Nanobody edits against MraZ

The target is MraZ, a bacterial transcriptional regulator. Its site combines strands bearing aromatic side chains with helices that mix polar, charged and hydrophobic residues. Nothing here is measured: the structures and the effects on binding are all computed.

Target sequence: MFLGEFTHTLDEKNRIVIPASFRIFITDPQDREGFFVIVSPNPEERCLRLYTMSQWKRVSDRLREQAGKLEDPSAVLRFFATRGQFAPVDSQSRMVVPQKLLDHAGLRREVVLVGMMQWIEVWNVEEYREETQRLKSAPVDVKKALWSD

Starting nanobody sequence: QVQLVESGGGLVQAGGSLRLSCAASGRTSRNYPIGWFRQAQGKEREFVATIIAGLGLTYYTNSVKGRFTISRDDATNTVYLQMNSLKPEDTAIYYCAAALAWSFGTVRDVNGFDYWGQGTQVTVSS

Predicted complex (target, then binder):
């Protein structure tokens, strides 16, 4: 379960360090090999999402179960073929973010890594500040989300 | 960081079967695509089959669907290509390949793979 916010500057090879605070929640050794990286499917979110492979398998299994309800399954496959990539994590806990994905998400050198429980988000710092200001102005009902009868 | 060794090639009559093996070592797991590609004399290397075992996904070129089966044995980290109903057109050097960084758009593309074995010859006689 990924939680917290961590600022980071991409190096010349577009690498980010996966925070130790996130790594302690990766219990399956094969999930430490890397992340499946996608551009957020919400077009109003200019961020990347990082999924461990076990988390990604659950997402893809859910999409397959719902495939009969999709009007254009080929469009969904095309979206991930062009906006998603498995990125390995090296022995120094660094992950290269592909330039194509950085460009799609509008990311620059300064980013924020945000734990979203089941995935990690990578945001441009300034756009993340705008997103948090938007949430402050239109508060989410956390009580209703956490407790439902 | 990945080492791949193919075996199982040879001479076989049309209609026969062969099983190719790709022993993988180094930094490999179920999360990485392992593929088979082939190169006939005078032609470019072409896609045959790929497996991503961690996602339960396999891919085949159209000319081998129904005849070839790709599989993985996790205990030995070995990928197999079972080739049935072989035709003279299947004659080629068969290469095993692996990718550590990959996307769904690159798993059938020769340029999407960074690690290659040395190949094993398959010859199908009439």
């Amino acid at each position: 379960m990924f939680l917290g916010e961590f600022t980071h500057t991409l190096d010349e090879k577009n690498r980010i360090v996966i925070p130790a605070s996130f790594r302690i929640f990766i219990t399956d050794p094969q999930d430490r090999e890397g992340f499946f990286v996608i551009v957020s499917p919400n077009p109003e979110e200019r961020c990347l999402r990082l999924y461990t492979m076990s988390q990604w398998k659950r997402v893809s299994d859910r999409l397959r179960e719902q495939a009969g309800k999709l009007e254009d399954p080929s469009a969904v496959l095309r979206f991930f073929a062009t906006r998603g990539q498995f990125a390995p994590v090296d022995s120094q806990s660094r992950m290269v973010v592909p330039q194509k994905l950085l460009d799609h998400a509008g990311l620059r050198r300064e980013v924020v890594l945000v734990g979203m429980m089941q995935w990690i988000e990578v945001w441009n710092v300034e756009e993340y500040r705008e997103e948090t200001q938007r949430l402050k102005s239109a508060p989410v009902d956390v009580k209703k989300a956490l407790w439902s009868d | 960081q990945v080492q791949l060794v193919e075996s199982g090639g040879g001479l076989v009559q049309a209609g026969g079967s062969l099983r190719l093996s790709c022993a993988a070592s180094g930094r490999t797991s179920r999360n990485y695509p392992i593929g088979w590609f082939r190169q006939a004399q005078g032609k470019e290397r072409e896609f045959v089959a790929t497996i991503i075992a961690g996602l339960g996904l396999t891919y085949y070129t159209n000319s081998v669907k129904g005849r070839f089966t790709i599989s993985r044995d996790d205990a030995t980290n070995t990928v197999y290509l079972q080739m049935n109903s072989l035709k003279p057109e299947d004659t080629a050097i068969y290469y095993c390949a692996a990718a550590l960084a990959w996307s769904f758009g690159t798993v059938r593309d020769v340029n999407g793979f960074d690690y290659w074995g040395q190949g094993t010859q398959v010859t199908v006689s009439s």

Residues are numbered sequentially along each chain, without an antibody numbering scheme. In the starting model, the binder's CDR1 loop meets target Gln30, Glu33, Met53 and Phe86. CDR2 rests against target Met53, Trp56 and Lys57, while CDR3 covers target Phe36, Met53, Gln85 and Phe86. Each round edits the best design so far, called the incumbent, and is compared with it.

Round 1 makes p.Tyr32Asn in CDR1, where the tyrosine lies against target Glu33 and Phe86. For the binder in complex with the target, this is predicted to be a roughly affinity-neutral change. The asparagine only grazes Phe86, and binder Asn31 loses its hydrogen bonds to target Gln30 and Glu33. The contacts do not explain why these losses cost so little. The starting design remains the incumbent.

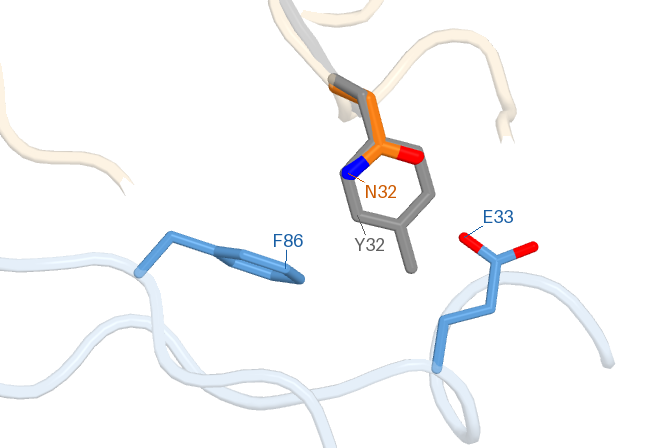
The p.Tyr32Asn edit beside target Glu33 and Phe86, with the old side chain in gray, the new one in orange and target residues in blue. The close-ups each come from a single predicted structure, whose polar contacts are dashed; the text goes by what most predictions agree on, which may be fewer bonds.

Round 2 changes the binder by p.Arg30Ser, replacing a CDR1 arginine that only brushes target Gln30. What follows for predicted binding is enhancement. Ser30 forms a hydrogen bond to Gln30, and binder Ser29 now settles against that same glutamine. A short side chain probably places a polar group at this nearby partner more easily than a long, flexible one. The edit is carried forward in a new incumbent.

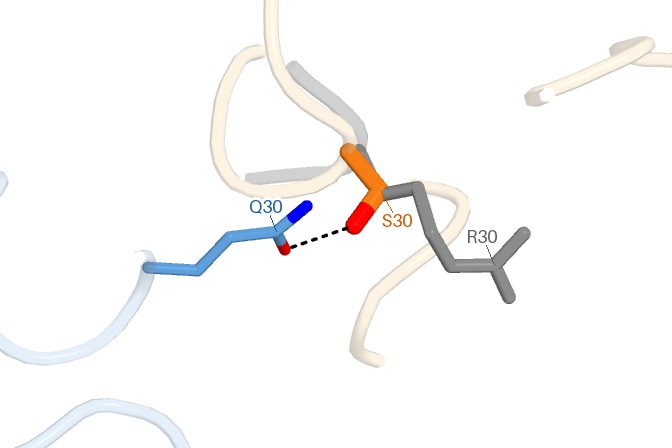
The p.Arg30Ser edit beside target Gln30.

Round 3 tests p.Thr106Ser, at a CDR3 position with no stable target contact. Predicted affinity is about matched to the incumbent. The serine is no more engaged than the threonine, which may be why the missing methyl group matters little, although the backbone hydrogen bond between binder Leu55 and target Arg64 disappears. The edit is not kept.

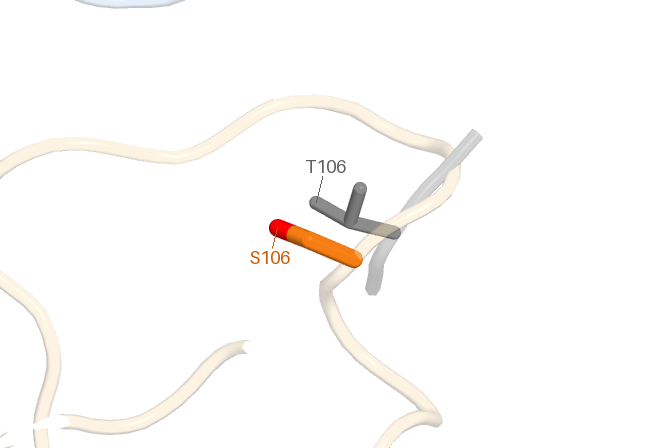
The p.Thr106Ser edit, with no target residue near enough to draw.

Round 4 introduces p.Tyr32Val, again removing the ring that lies against target Glu33 and Phe86. Adding this edit should make binding far weaker. The model cannot place the variant reliably, so there are no new contacts to read. Because asparagine is tolerated here, loss of the ring alone is an unlikely cause. Valine's branching next to the backbone, or its lack of a polar group, may suit the loop poorly.

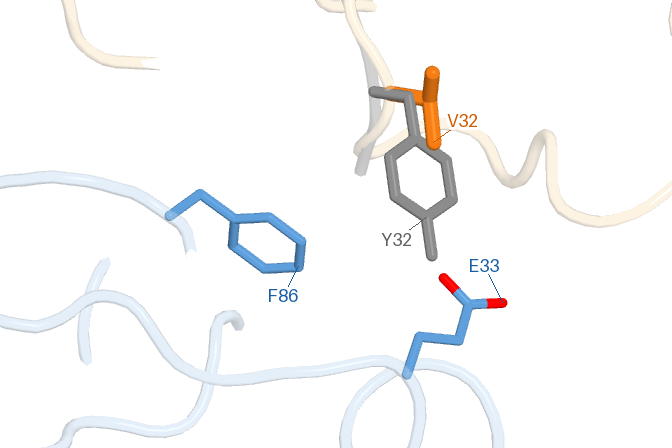
The p.Tyr32Val edit with target Glu33 and Phe86.

Round 5 makes p.Ser29Asp in CDR1, where the serine sits against target Gln30 and hydrogen-bonds to Glu33. Once it is introduced, the nanobody becomes a much weaker binder in the prediction. No dependable bound arrangement emerges. A plausible reason is that aspartate is larger than serine and replaces a hydrogen-bond donor with a negative charge beside an acidic partner.

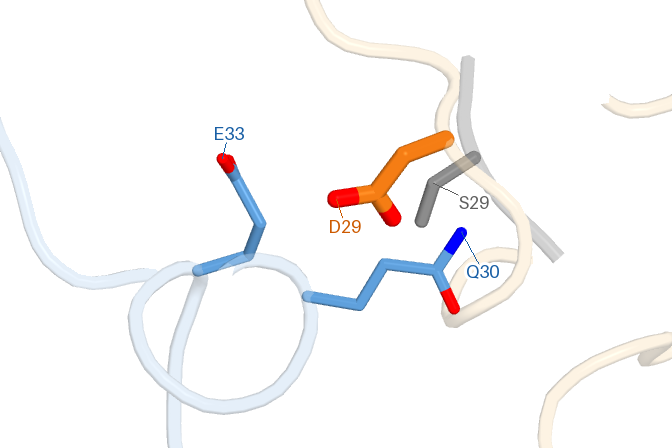
The p.Ser29Asp edit with target Gln30 and Glu33.

Round 6 tries p.Ser29Asn, putting a neutral amide where the hydroxyl meets target Gln30 and Glu33. In the modelled complex, this is a strongly affinity-reducing change. Asn29 preserves the serine's contacts, but its neighbors do not preserve theirs: binder Ser30 loses its hydrogen bond to Gln30, and binder Asn31 loses those to the Gln30 backbone and Glu33. Charge therefore seems not to be the only issue at position 29, since extra bulk may displace the surrounding loop.

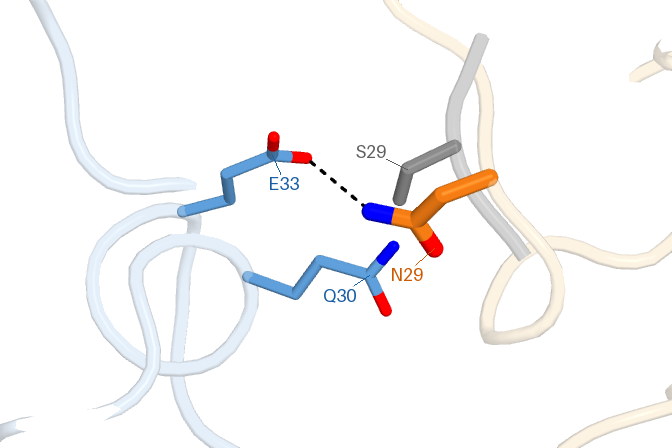
The p.Ser29Asn edit with target Gln30 and Glu33.

Round 7 changes the binder by p.Leu100Phe, at a CDR3 leucine in glancing contact with target Phe86 and Pro88. The expected consequence for binding is impairment. The phenylalanine touches those residues just as lightly. Meanwhile, binder Arg27 loses its hydrogen bonds to the backbone of target Glu33 and Val89, and binder Ser29 comes away from Gln30. The larger ring appears to disturb CDR1 without adding useful packing.

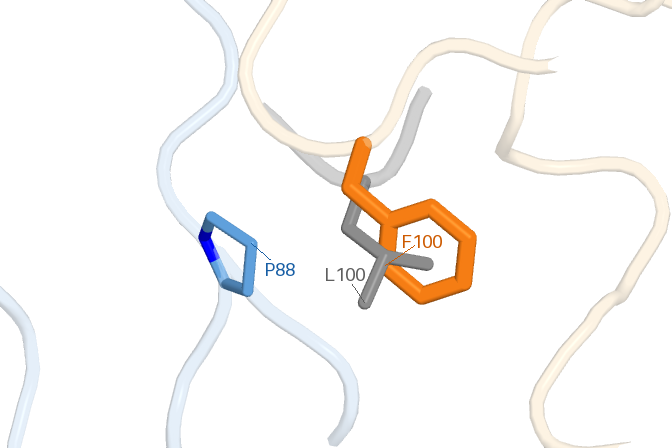
The p.Leu100Phe edit near target Pro88.

Round 8 tests p.Leu55Val in CDR2. The leucine nestles against target Met53, Trp56 and Lys57 and has a backbone hydrogen bond to Arg64. Computed affinity is decreased relative to the incumbent. Valine retains only the Lys57 contact, and binder Trp102 also parts from Met53. Although still hydrophobic, valine is probably too short to span this helical patch.

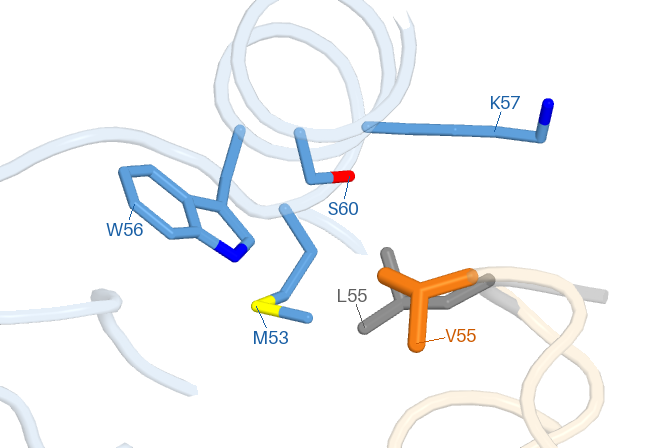
The p.Leu55Val edit with target Met53, Trp56, Lys57 and Ser60.

Round 9 introduces p.Asn31Ser in CDR1, where the asparagine hydrogen-bonds to target Glu33 and the Gln30 backbone and leans on Met53. Adding this edit should make binding weaker. Serine touches target Met53 and Phe86 but does not reproduce the hydrogen bonds. Binder Ser29, Leu55 and Trp102 also lose their respective contacts with target Gln30, Arg64 and Met53. The amide's reach and hydrogen-bond donation likely help seat the binder.

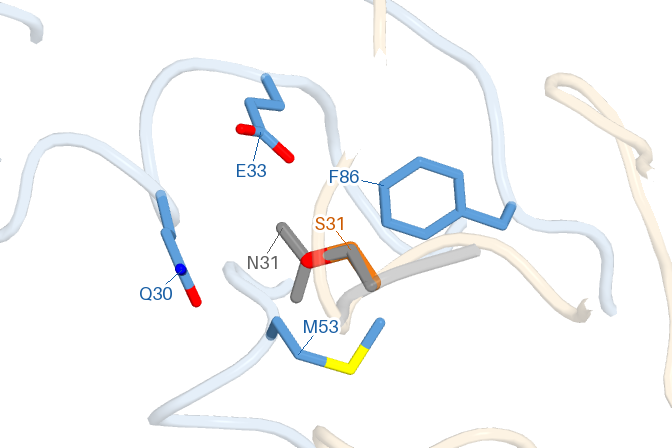
The p.Asn31Ser edit with target Gln30, Glu33, Met53 and Phe86.

Round 10 makes p.Ser103Tyr in CDR3, where the serine rests on target Gln85. With this edit in place, the nanobody is predicted to become a far weaker binder. Its position on the target is too uncertain to assign contacts. There may be no room for a large ring so close to the target strand that pairs with binder Trp102.

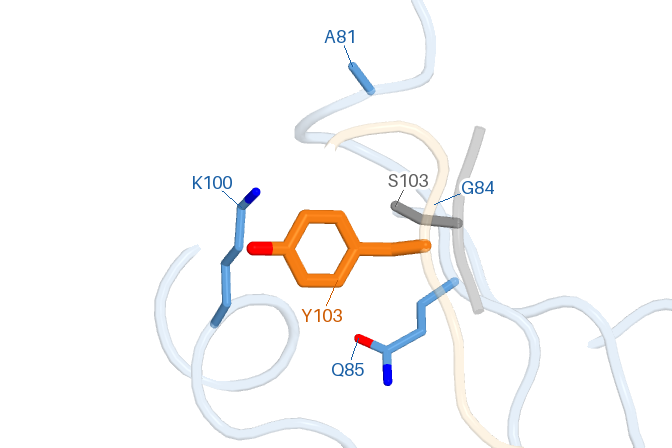
The p.Ser103Tyr edit with target Ala81, Gly84, Gln85 and Lys100.

Round 11 tries p.Ser29Thr, adding a methyl group to the serine that contacts target Gln30 and hydrogen-bonds to Glu33. For the complex, this is computed to be a sharply affinity-reducing change. Threonine keeps the hydrogen bond but presses against Glu33 instead of Gln30. Binder Asn31 loses its bond to Glu33, and binder Leu55 its backbone bond to target Arg64. A hydroxyl alone seems insufficient, with even a little added bulk upsetting the neighboring network.

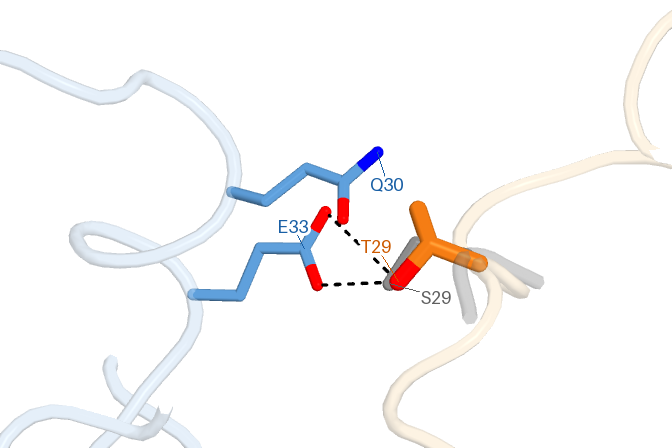
The p.Ser29Thr edit with target Gln30 and Glu33.

Round 12 changes the binder by p.Trp102Met. This CDR3 tryptophan lies among target Phe36, Met53 and Phe86, and its backbone hydrogen-bonds to that of Phe86. What follows for predicted binding is severe impairment. The model finds no trustworthy placement for the variant. Flexible methionine probably cannot replace the broad, rigid indole on this aromatic surface, and that packing may also support the backbone pairing.

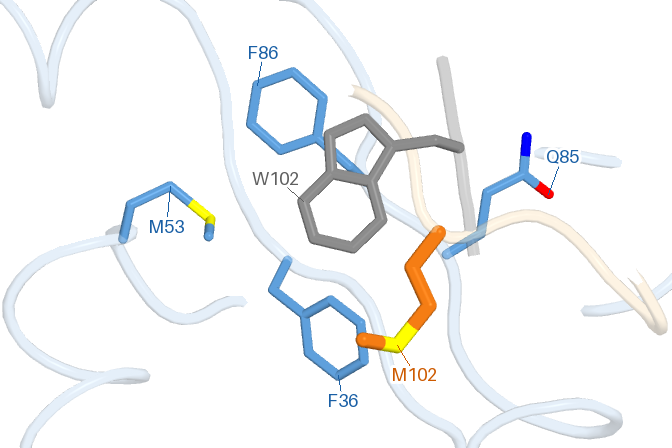
The p.Trp102Met edit with target Phe36, Met53, Gln85 and Phe86.

Round 13 tests p.Leu55Glu, replacing the leucine that covers target Met53, Trp56 and Lys57 and has a backbone bond to Arg64. Modelled affinity is greatly decreased relative to the incumbent. The bound arrangement is unreliable, so the explanation rests on chemistry. Despite the nearby lysine, a carboxylate would likely pay heavily for shedding water against methionine and tryptophan. Taken with valine, this suggests that the position needs both reach and hydrophobicity.

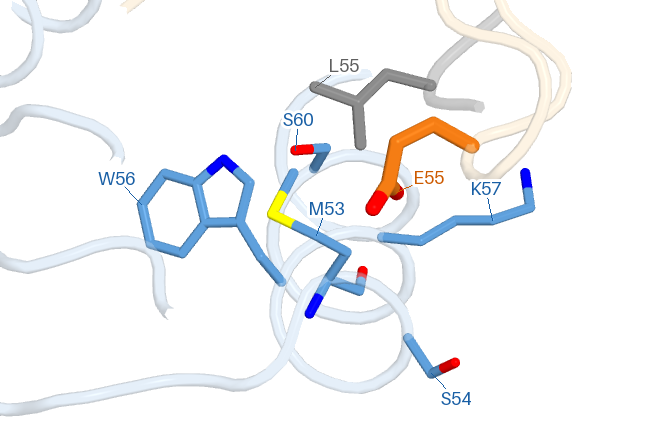
The p.Leu55Glu edit with target Met53, Ser54, Trp56, Lys57 and Ser60.

Round 14 introduces p.Phe104Tyr in CDR3, where the incumbent's phenylalanine touches target Phe36 and Trp56. Adding this edit should make binding far tighter. Tyrosine stays against Phe36, gains contact with target Phe80 and Ala81, and hydrogen-bonds to Trp56, although binder Trp102 loses contact with target Met53. The likely benefit is a ring that preserves aromatic packing while its hydroxyl finds a polar partner, presumably the indole NH. The edit joins p.Arg30Ser in the new incumbent.

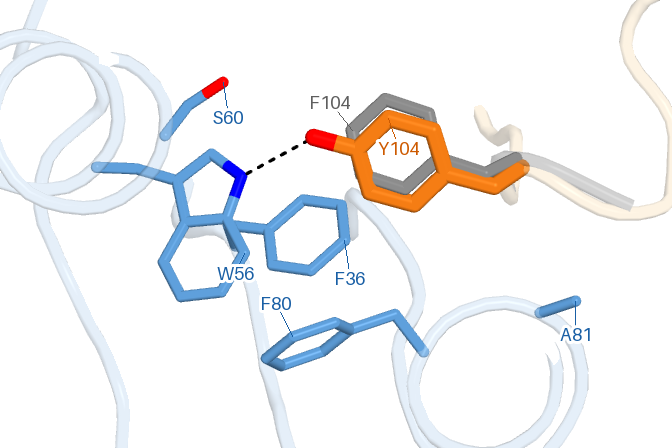
The p.Phe104Tyr edit with target Phe36, Trp56, Ser60, Phe80 and Ala81.

Round 15 makes p.Leu57Ser in CDR2, where the leucine only skims target Arg64. Once it is introduced, the nanobody is expected to be a weaker binder. Serine skims Arg64 too, and binder Tyr104 gains packing against target Trp56. These contacts do not account for the decline, and the incumbent keeps its leucine.

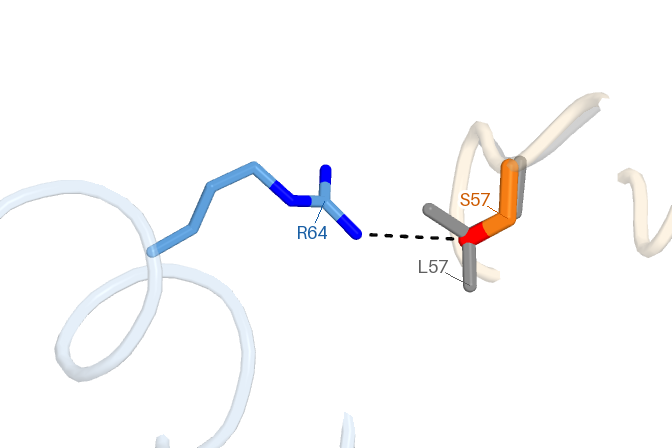
The p.Leu57Ser edit near target Arg64.

Round 16 tries p.Ser29Val, placing a nonpolar side chain where serine touches target Gln30 and hydrogen-bonds to Glu33. In the predicted complex, this is a strongly affinity-reducing change. Valine makes no lasting target contact, and binder Arg27 loses its bonds to the backbone of target Glu33 and Val89. Valine lacks a side-chain donor and, like the other replacements here, is probably too large.

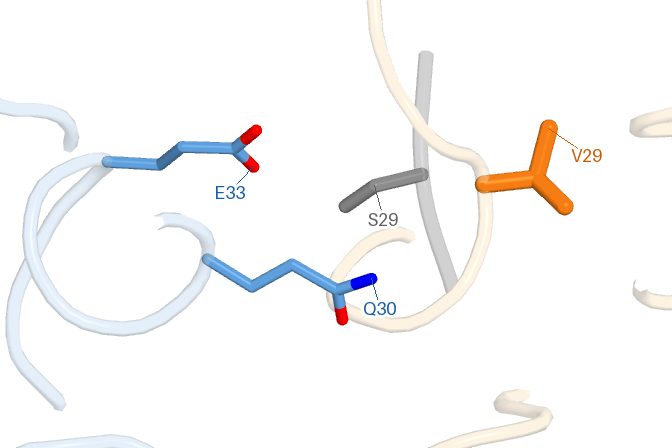
The p.Ser29Val edit with target Gln30 and Glu33.

Round 17 changes the binder by p.Ser103Tyr again, now next to Tyr104, with the serine still resting on target Gln85. The computed result for binding is a large impairment. This time the tyrosine can be placed, and it too lies against Gln85, so the contacts offer no clear cause. The similar outcome in both backgrounds suggests that this position is poorly suited to a bulky ring.

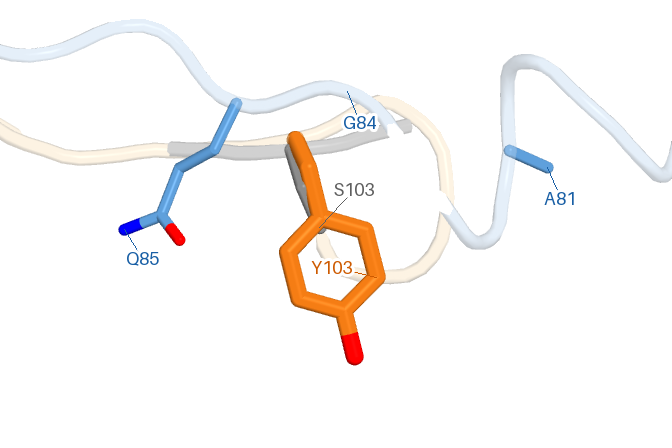
The p.Ser103Tyr edit with target Ala81, Gly84 and Gln85.

Round 18 tests p.Asn31Asp, at the asparagine that bonds to target Glu33 and the Gln30 backbone and touches Met53. Predicted affinity is greatly decreased relative to the incumbent. Aspartate contacts Gln30 and Met53 and hydrogen-bonds to Gln30, but has no bond to Glu33. Binder Ser29 also loses its bond to Glu33, binder Tyr32 its packing there, and binder Ala101 its contact with target Pro88. As with serine at this position, the amide donor is gone, and the added charge probably repels Glu33 as well.

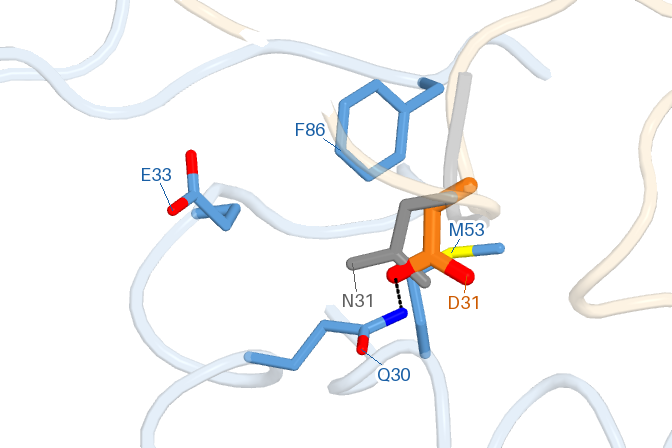
The p.Asn31Asp edit with target Gln30, Glu33, Met53 and Phe86.

The best design overall is p.Arg30Ser/p.Phe104Tyr. It is predicted to bind far better than the starting nanobody, and its interface is modelled with confidence.

Final sequence: QVQLVESGGGLVQAGGSLRLSCAASGRTSSNYPIGWFRQAQGKEREFVATIIAGLGLTYYTNSVKGRFTISRDDATNTVYLQMNSLKPEDTAIYYCAAALAWSYGTVRDVNGFDYWGQGTQVTVSS

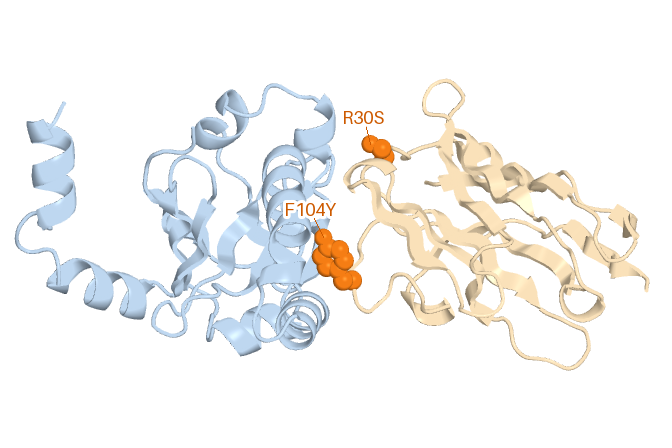
The whole final complex, with the target in pale blue, the binder in pale orange and the side chains of p.Arg30Ser/p.Phe104Tyr as orange spheres.

Around target Gln30 and Glu33, the predictions favor compact, neutral hydrogen-bond donors: serine at binder positions 29 and 30 and asparagine at 31. Binder Arg27 reaches the target backbone, while Tyr32 lies against Glu33 and Phe86 and hydrogen-bonds to Glu33 in the final model. Position 32 tolerates asparagine but not valine.

On the hydrophobic part of the site, they favor binder Leu55 across target Met53, Trp56 and Lys57, and the broad ring of binder Trp102 against target Phe36 and Phe86. Small binder residues Ala101 and Ser103 fit against target Pro88 and Gln85. Binder position 104 does best with an aromatic ring that can also hydrogen-bond to target Trp56.

The predictions argue against acidic side chains at binder positions 29, 31 and 55, anything larger than serine at 29, added rings at 100 and 103, and smaller replacements at 31, 55, 57 and 102.